# Fitting an antibody to a DnaA N-terminal domain

This site poses a mixed chemical problem: leucines and aromatic rings that need nonpolar cover lie among acidic and basic side chains that need water or a polar partner. The target is a DnaA N-terminal domain-containing protein from Actinomycetota, and the binder is an antibody Fv with a heavy chain (HC) and a light chain (LC).

Target sequence: MELQEIRNRWNEVLDAVLEVDRVSWLSFFDARLAEFDGTVLTLDFSDARKLSSSHEFSQVRINQHQILTQAIYKVFNIEVRIAEQ

Starting design: VH: EVQLVESGGGVVQPGRSLRLSCAASGFTFSSYWMHWVRQAPGKGLEWVAVIASKSNNGYYADSVKGRFTISRDNSKSTLYLQMNNLRAEDTAVYYCARFRLRYNDDTNRASLYAEYWGQGTLVTVSS VL: QSVLTQPPSVSAAPGQKVTISCSGSSSNVGGHAVSWYQQLPGTAPKLLIYDNNKRPSGIPDRFSGSKSGTSATLGITGLQTGDEADYYCGTTDLSAAFFVFGGGTKLTVL

This is the structural model for those sequences.
Amino acid sequence: MELQEIRNRWNEVLDAVLEVDRVSWLSFFDARLAEFDGTVLTLDFSDARKLSSSHEFSQVRINQHQILTQAIYKVFNIEVRIAEQ
Amino acid sequence: EVQLVESGGGVVQPGRSLRLSCAASGFTFSSYWMHWVRQAPGKGLEWVAVIASKSNNGYYADSVKGRFTISRDNSKSTLYLQMNNLRAEDTAVYYCARFRLRYNDDTNRASLYAEYWGQGTLVTVSS
Amino acid sequence: QSVLTQPPSVSAAPGQKVTISCSGSSSNVGGHAVSWYQQLPGTAPKLLIYDNNKRPSGIPDRFSGSKSGTSATLGITGLQTGDEADYYCGTTDLSAAFFVFGGGTKLTVL
Repeated sequence: MELQEIRNRWNEVLDAVLEVDRVSWLSFFDARLAEFDGTVLTLDFSDARKLSSSHEFSQVRINQHQILTQAIYKVFNIEVRIAEQ
Repeated sequence: EVQLVESGGGVVQPGRSLRLSCAASGFTFSSYWMHWVRQAPGKGLEWVAVIASKSNNGYYADSVKGRFTISRDNSKSTLYLQMNNLRAEDTAVYYCARFRLRYNDDTNRASLYAEYWGQGTLVTVSS
Repeated sequence: QSVLTQPPSVSAAPGQKVTISCSGSSSNVGGHAVSWYQQLPGTAPKLLIYDNNKRPSGIPDRFSGSKSGTSATLGITGLQTGDEADYYCGTTDLSAAFFVFGGGTKLTVL
């Protein structure tokens, strides 16, 4: 599975997120899909919200990542972890 | 050929209800997000509501939230708008629209735009 | 008031050029792709430009779009009387609404 395949069907992933949680959908609508190594999908956001190398996610953000991971699994039948840069 | 045909408009009194329908053809309805957009007489376009392709969850403009419900029946390729507690300011032509959501490789992010529109159905709310 | 600001009207003679502006903010035009819609008198809107500067099939290249900062521009060259219509910009604005339109610009071809 390559990054471009995820990009090509990102609308289906976002659709699956919207079915669960609008706030998560709003959060990931603006994501740039930066990298995928087969296990970790790395997101990048354009705003001043940038994470350092010692990133700690709030419980809310952890829950949003779980929603996104489940949406990706629903569309592609693959298990991924989410990173932000 | 993509076609979107709205129906169910008419004249109703304030406080009453009306249900709009949009019959879709020429595409796989169950694969697309569907929206309602309205236009008051002599005024501009106002986005009203969206429903995802396989969702029972709708999202709404603040002006209609709590009063309008968007829904769909994918087996009938039909989009609906239930409008309750209608007000004079809801008077408008209501358009069914198929928006496109895609990841744009040039901008490196998702984009959204209204790709196809129906001809509209007029709702007049007056006493 | 519309979240996206357009001039109420513009006019020019056949064969000439006009531009129509769409001013927004960092939360809409600045952060998201802009689309443009043509509404001929008595008809439904039609997609004219998407992703800032791209044309759907069937839209002639005398219609163009651009974006800089928080402002987008629709350009129309070689004006024809059939271009007389209302023109709307639209974009995502997740802080105000799911999607927003400009107030519209009436183009008169004299």

Every structure and binding effect here comes from computation, not experiment. Numbering runs sequentially along each chain, with no antibody numbering scheme. Each variant is compared with the template, the best design so far.

## Variant 1

Problem: The substitutions are HC S to K at position 55 and Y to F at position 59. HC S55 rests against target E19, and HC Y59 against target L18 and R22. Does the pair make a weaker predicted binder?

Solution: No, predicted binding is about unchanged, and the template stays. HC K55 only grazes target E19, and HC L101 loses target L14. HC F59 keeps both contacts, suggesting that the hydroxyl is dispensable.

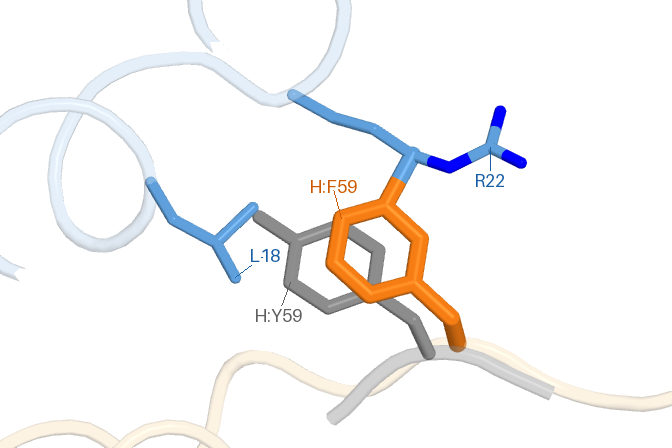
HC Y to F at position 59 beside target L18 and R22, with the old side chain gray, the new one orange and target residues blue. These views use one predicted model apiece and draw its polar contacts as dashes; a bond that most other predictions lack is treated as absent in the text.

## Variant 2

Problem: HC R109, in CDR-H3, lies against target R32 despite their shared charge. Classify predicted binding after R to P at position 109 as increased, decreased or unchanged.

Solution: Decreased, sharply; the template stays. The variant cannot be placed reliably on the target. Losing arginine's long side chain may outweigh any relief from repulsion, and proline may also distort the loop.

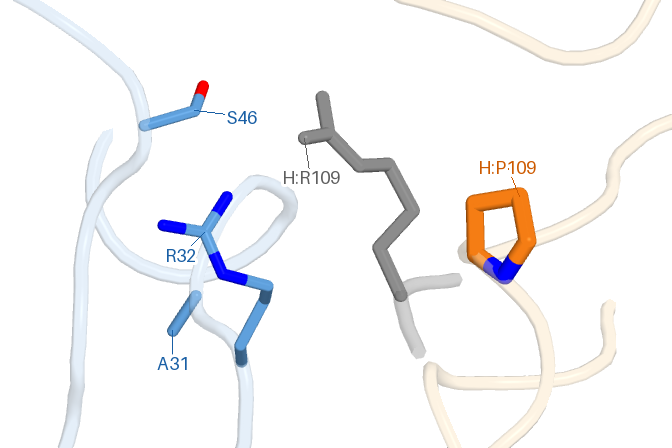
HC R to P at position 109, laid onto the template's pose near target A31, R32 and S46.

## Variant 3

Problem: HC A52, in CDR-H2, touches target L18. Could A to F at position 52 weaken the modelled interaction?

Solution: Yes, it likely does, so it is dropped. HC F52 still meets only target L18, while HC L101 loses target L14. The ring may be too bulky, shifting nearby packing.

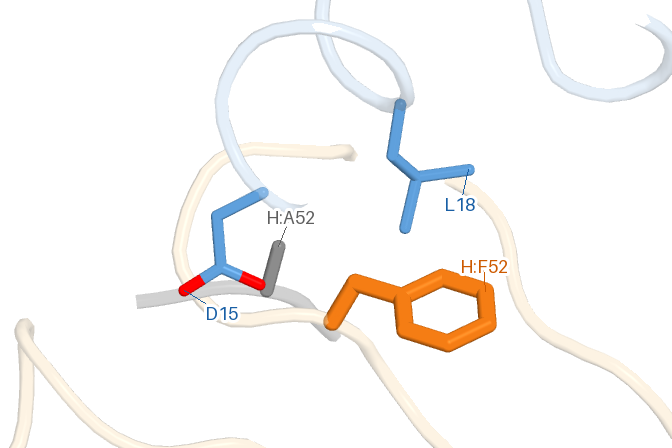
HC A to F at position 52, with target D15 and L18.

## Variant 4

Problem: HC L101, in CDR-H3, nestles against target N11, L14 and F29. L to F at position 101: keep or toss?

Solution: Toss; predicted binding worsens. HC F101 keeps all three partners and adds a backbone hydrogen bond to target N11, so the contacts do not explain the loss. Leucine may simply fit better.

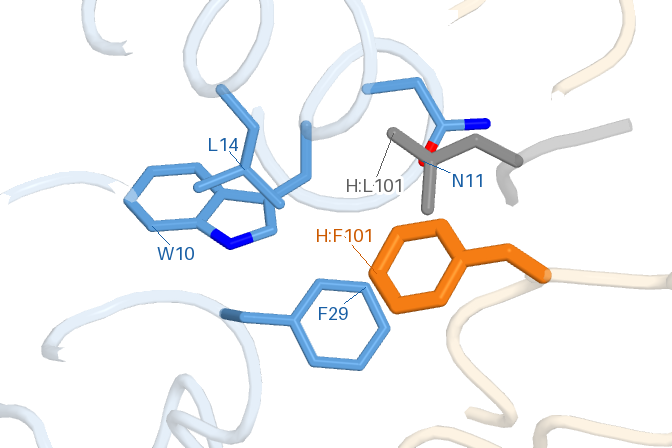
HC L to F at position 101, among target W10, N11, L14 and F29.

## Variant 5

Problem: HC R109 sits against target R32. Rate R to I at position 109 as positive, negative or null for predicted affinity.

Solution: Negative, most likely; the template stays. HC I109 loses target R32 and just brushes D30. New hydrogen bonds, from HC S53 to target E19 and the HC L101 backbone to target N11, do not compensate. Arginine's reach seems to matter.

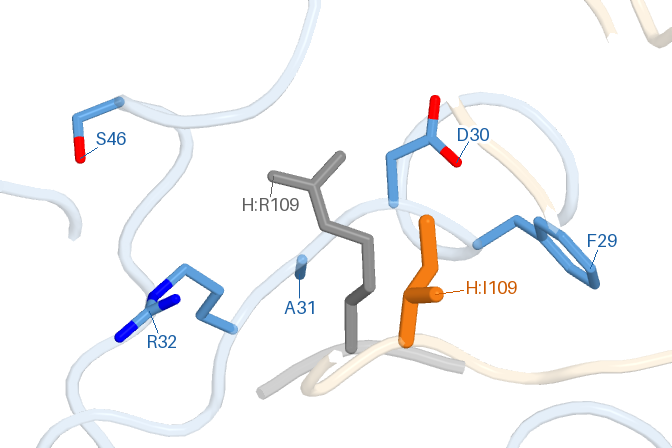
HC R to I at position 109, near target F29, D30, A31 and R32.

## Variant 6

Problem: LC CDR-L3 receives T to V at position 92 and A to D at position 97. LC T92 touches target F29, while LC A97 has no lasting contact. Claim: variant and template are predicted to bind about equally. True or false?

Solution: False; the variant is predicted to bind better and becomes the template. LC V92 stays on target F29, and LC D97 finds no stable partner. Replacing a hydroxyl with a methyl plausibly suits the aromatic neighbor, but neither substitution is tested alone.

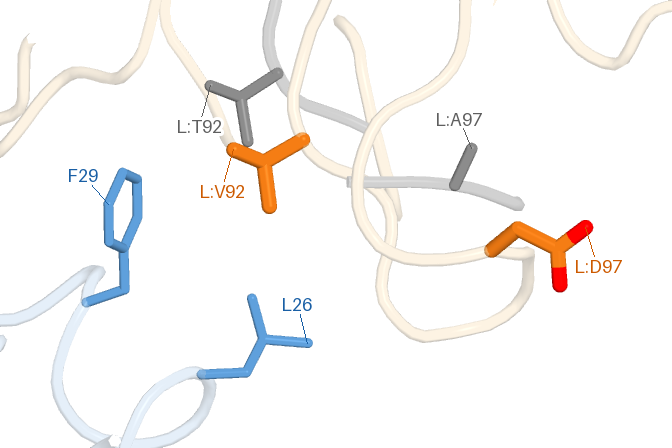
LC T to V at position 92 and A to D at position 97, with target L26 and F29.

## Variant 7

Problem: The substitutions are HC N to D at position 108 and LC H to L at position 32. HC N108 lies against target R32. LC H32, in CDR-L1, touches target F29 and hydrogen-bonds to D30. Does the pair make a weaker predicted binder?

Solution: No, a stronger one, and it becomes the template. HC D108 forms salt bridges with target R7 and R32, while LC L32 packs against target F29 and D30. HC R109 gains a hydrogen bond to the target D30 backbone, though HC K65 nears the like-charged target R22. Charge pairing and nonpolar cover may both contribute.

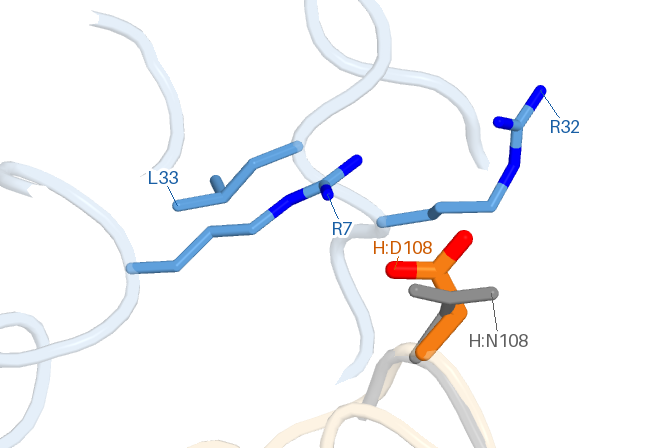
HC N to D at position 108, with target R7, R32 and L33.

## Variant 8

Problem: HC receives S to G at position 53 and R to E at position 109. HC S53 now only skims target E19. HC R109 hydrogen-bonds to the target D30 backbone and rests on D30 and R32. Classify predicted binding as increased, decreased or unchanged.

Solution: Greatly decreased; the template stays. No dependable binding geometry emerges. Glutamate might seem to suit target R32, but it cannot donate arginine's hydrogen bond and may repel target D30. The glycine could also be responsible.

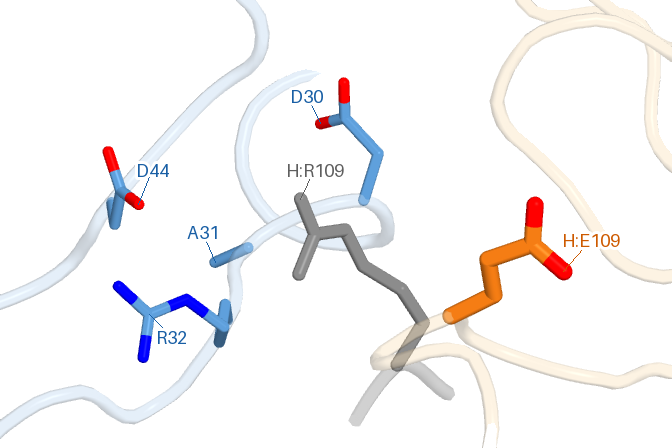
HC R to E at position 109, laid onto the template's pose near target D30, R32 and D44.

## Variant 9

Problem: LC D97 makes glancing contact with target R22. Could D to N at position 97 weaken the modelled interaction?

Solution: Unlikely; it should stay similar, and the template is retained. LC N97 makes the same faint contact, so a negative charge here appears unnecessary.

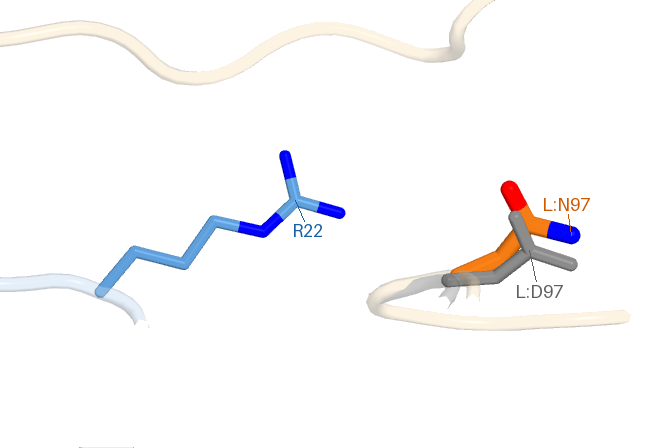
LC D to N at position 97, beside target R22.

## Variant 10

Problem: The substitutions are HC Y to F at position 59 and LC L to V at position 94. HC Y59 touches target L18 and R22 and now hydrogen-bonds to the L18 backbone. LC L94 covers target L26, F29 and D30. Keep or toss?

Solution: Either; predicted binding is about the same, so the template stays. HC F59 loses the hydrogen bond but keeps its packing. LC V94 retains target D30 and trades L26 and F29 for R49. Both positions seem tolerant.

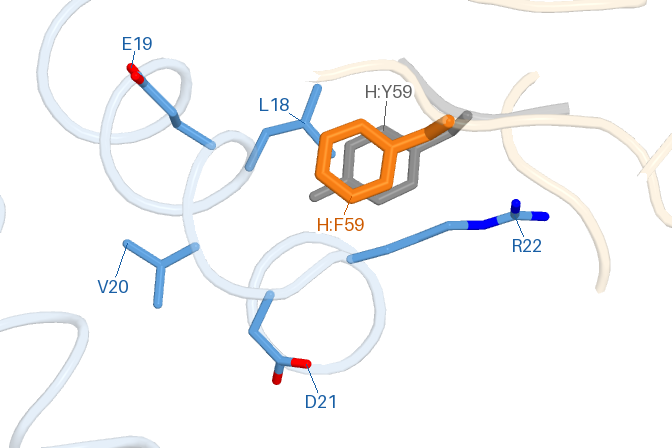
HC Y to F at position 59, near target L18, E19 and R22.

## Variant 11

Problem: The substitutions are HC S to L at position 111 and LC V to P at position 92. HC S111 grazes target F29, while LC V92 contacts target W25 and F29. Rate the pair as positive, negative or null for predicted affinity.

Solution: Strongly negative, most likely; the template stays. HC L111 makes no lasting contact, and LC P92 loses target W25. HC W33 and L101 pick up that ring, but HC L101 loses target N11 and HC N57 its hydrogen bond to the target E19 backbone. Either substitution may be reshaping the loops.

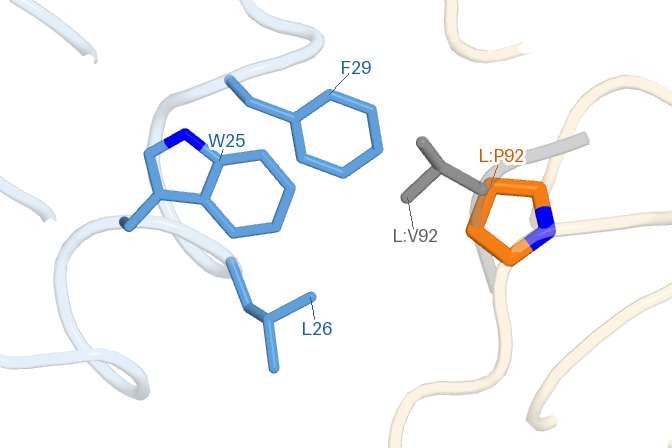
LC V to P at position 92, with target W25, L26 and F29.

## Variant 12

Problem: The substitutions are HC R to Y at position 109 and LC L to S at position 32. HC R109 engages target D30 and R32, and LC L32 covers target F29 and D30. Claim: variant and template are predicted to bind about equally. True or false?

Solution: False; the variant is predicted to bind far worse and is dropped. Its position on the target is uncertain. Tyrosine may not reproduce arginine's contacts, and serine offers little nonpolar cover, but their effects cannot be separated.

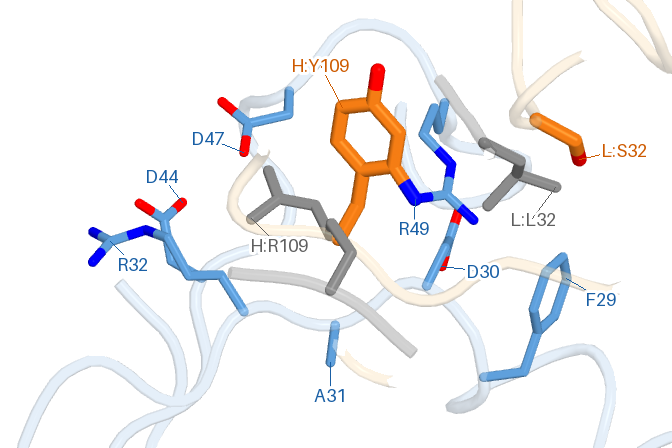
HC R to Y at position 109 and LC L to S at position 32, near target F29, D30 and R32.

## Variant 13

Problem: HC Y59 contacts target L18 and R22, with a hydrogen bond to the L18 backbone. Does Y to M at position 59 make a weaker predicted binder?

Solution: No, predicted binding is essentially unchanged, and the template stays. HC M59 keeps the packing without the hydrogen bond, while LC L94 loses target L26. Nonpolar bulk appears sufficient, even without a ring.

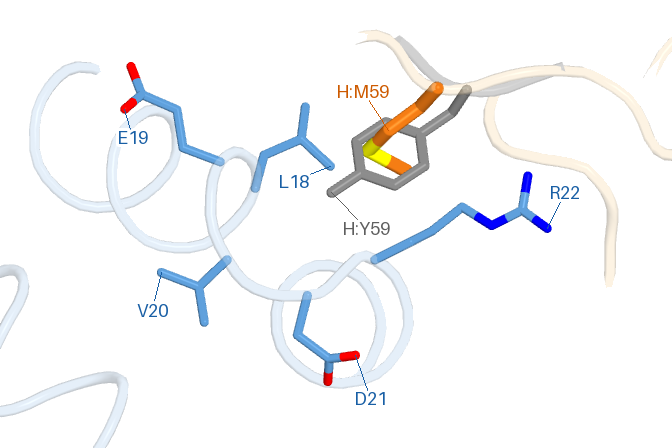
HC Y to M at position 59, near target L18, E19 and R22.

## Variant 14

Problem: The substitutions are HC R to G at position 109 and LC V to Y at position 92. HC R109 lies on target D30 and R32, and LC V92 on target W25 and F29. Classify predicted binding as increased, decreased or unchanged.

Solution: Decreased by a wide margin; the template stays. The model finds no convincing placement. Glycine removes the side chain and may loosen CDR-H3, while tyrosine may crowd the target's rings. Either could account for the loss.

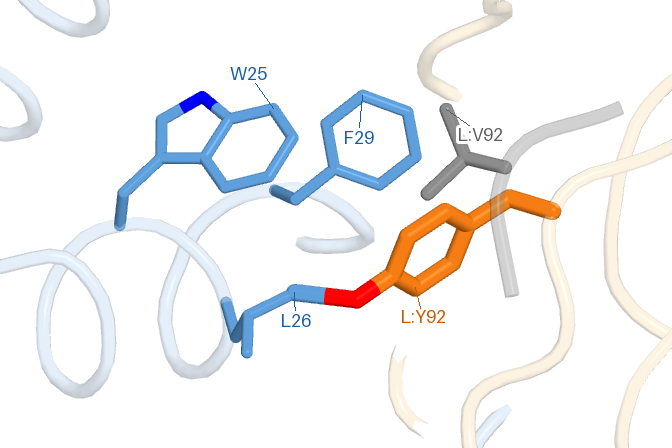
LC V to Y at position 92, with target W25, L26 and F29.

## Variant 15

Problem: HC receives A to K at position 52 and Y to L at position 59. HC A52 now touches target E19, and HC Y59 packs against target L18 and R22, hydrogen-bonding to the L18 backbone. Could the pair weaken the modelled interaction?

Solution: Yes, probably severely, so it is dropped. HC K52 touches target L18 and E19 and hydrogen-bonds to the L18 backbone; HC L59 keeps its packing. However, HC N57 loses its hydrogen bond to target E19, LC L94 loses target L26, and LC F98 loses target L18. Given variants 3 and 13, crowding at HC position 52 is the likelier cause, though it is not isolated.

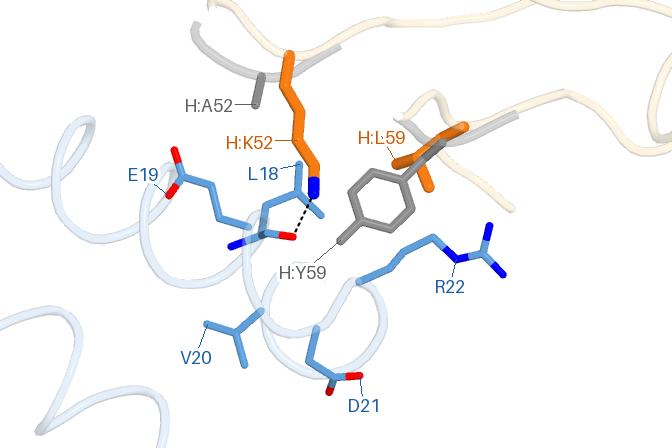
HC A to K at position 52 and Y to L at position 59, near target L18, E19 and R22.

## Variant 16

Problem: HC N57, in CDR-H2, hydrogen-bonds to the target E19 backbone. N to P at position 57: keep or toss?

Solution: Keep; predicted binding improves, making this the template. HC P57 packs against target E19 instead, and HC W33 loses its hydrogen bond to target D15. The contacts alone do not explain the gain; proline may stiffen the loop in a favorable shape.

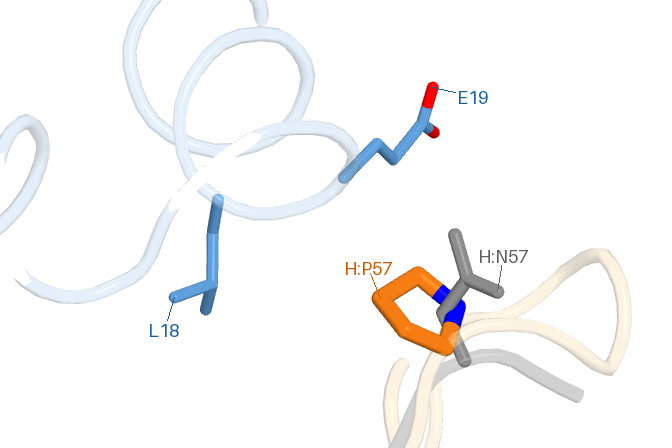
HC N to P at position 57, with target L18 and E19.

## What this target wants

Variant 16 is the best design, predicted to bind far better than the start and with a confidently modelled interface. It carries HC P57 and D108 and LC L32, V92 and D97.

Final design: VH: EVQLVESGGGVVQPGRSLRLSCAASGFTFSSYWMHWVRQAPGKGLEWVAVIASKSNPGYYADSVKGRFTISRDNSKSTLYLQMNNLRAEDTAVYYCARFRLRYNDDTDRASLYAEYWGQGTLVTVSS VL: QSVLTQPPSVSAAPGQKVTISCSGSSSNVGGLAVSWYQQLPGTAPKLLIYDNNKRPSGIPDRFSGSKSGTSATLGITGLQTGDEADYYCGTVDLSADFFVFGGGTKLTVL

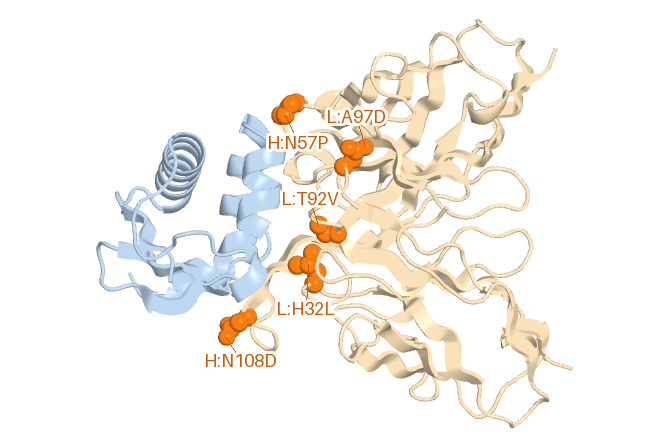
The final complex, with the target pale blue, the binder pale orange and side chains that differ from the start as orange spheres.

The predictions favor moderately sized nonpolar side chains around target W25 and F29: leucine at HC 101 and LC 32, and valine at LC 92, although the last two arrive in paired substitutions. HC L112 and LC F98 add cover. HC W33 on target L18 and HC Y103 on target R7, W10 and L33 persist from the start, but are never varied.

By target R7, D30 and R32, the favored arrangement is aspartate at HC 108 and arginine at HC 109. Every variant replacing that arginine is predicted to bind worse, despite its like-charged neighbor.

By target L18 and E19, the predictions favor alanine at HC 52 and proline at HC 57. HC 59 accepts tyrosine, phenylalanine or methionine, and LC 97 needs no charge. They argue against bulk at HC 52, phenylalanine at HC 101, and choosing a substitution merely because it adds a hydrogen bond or removes a repulsion.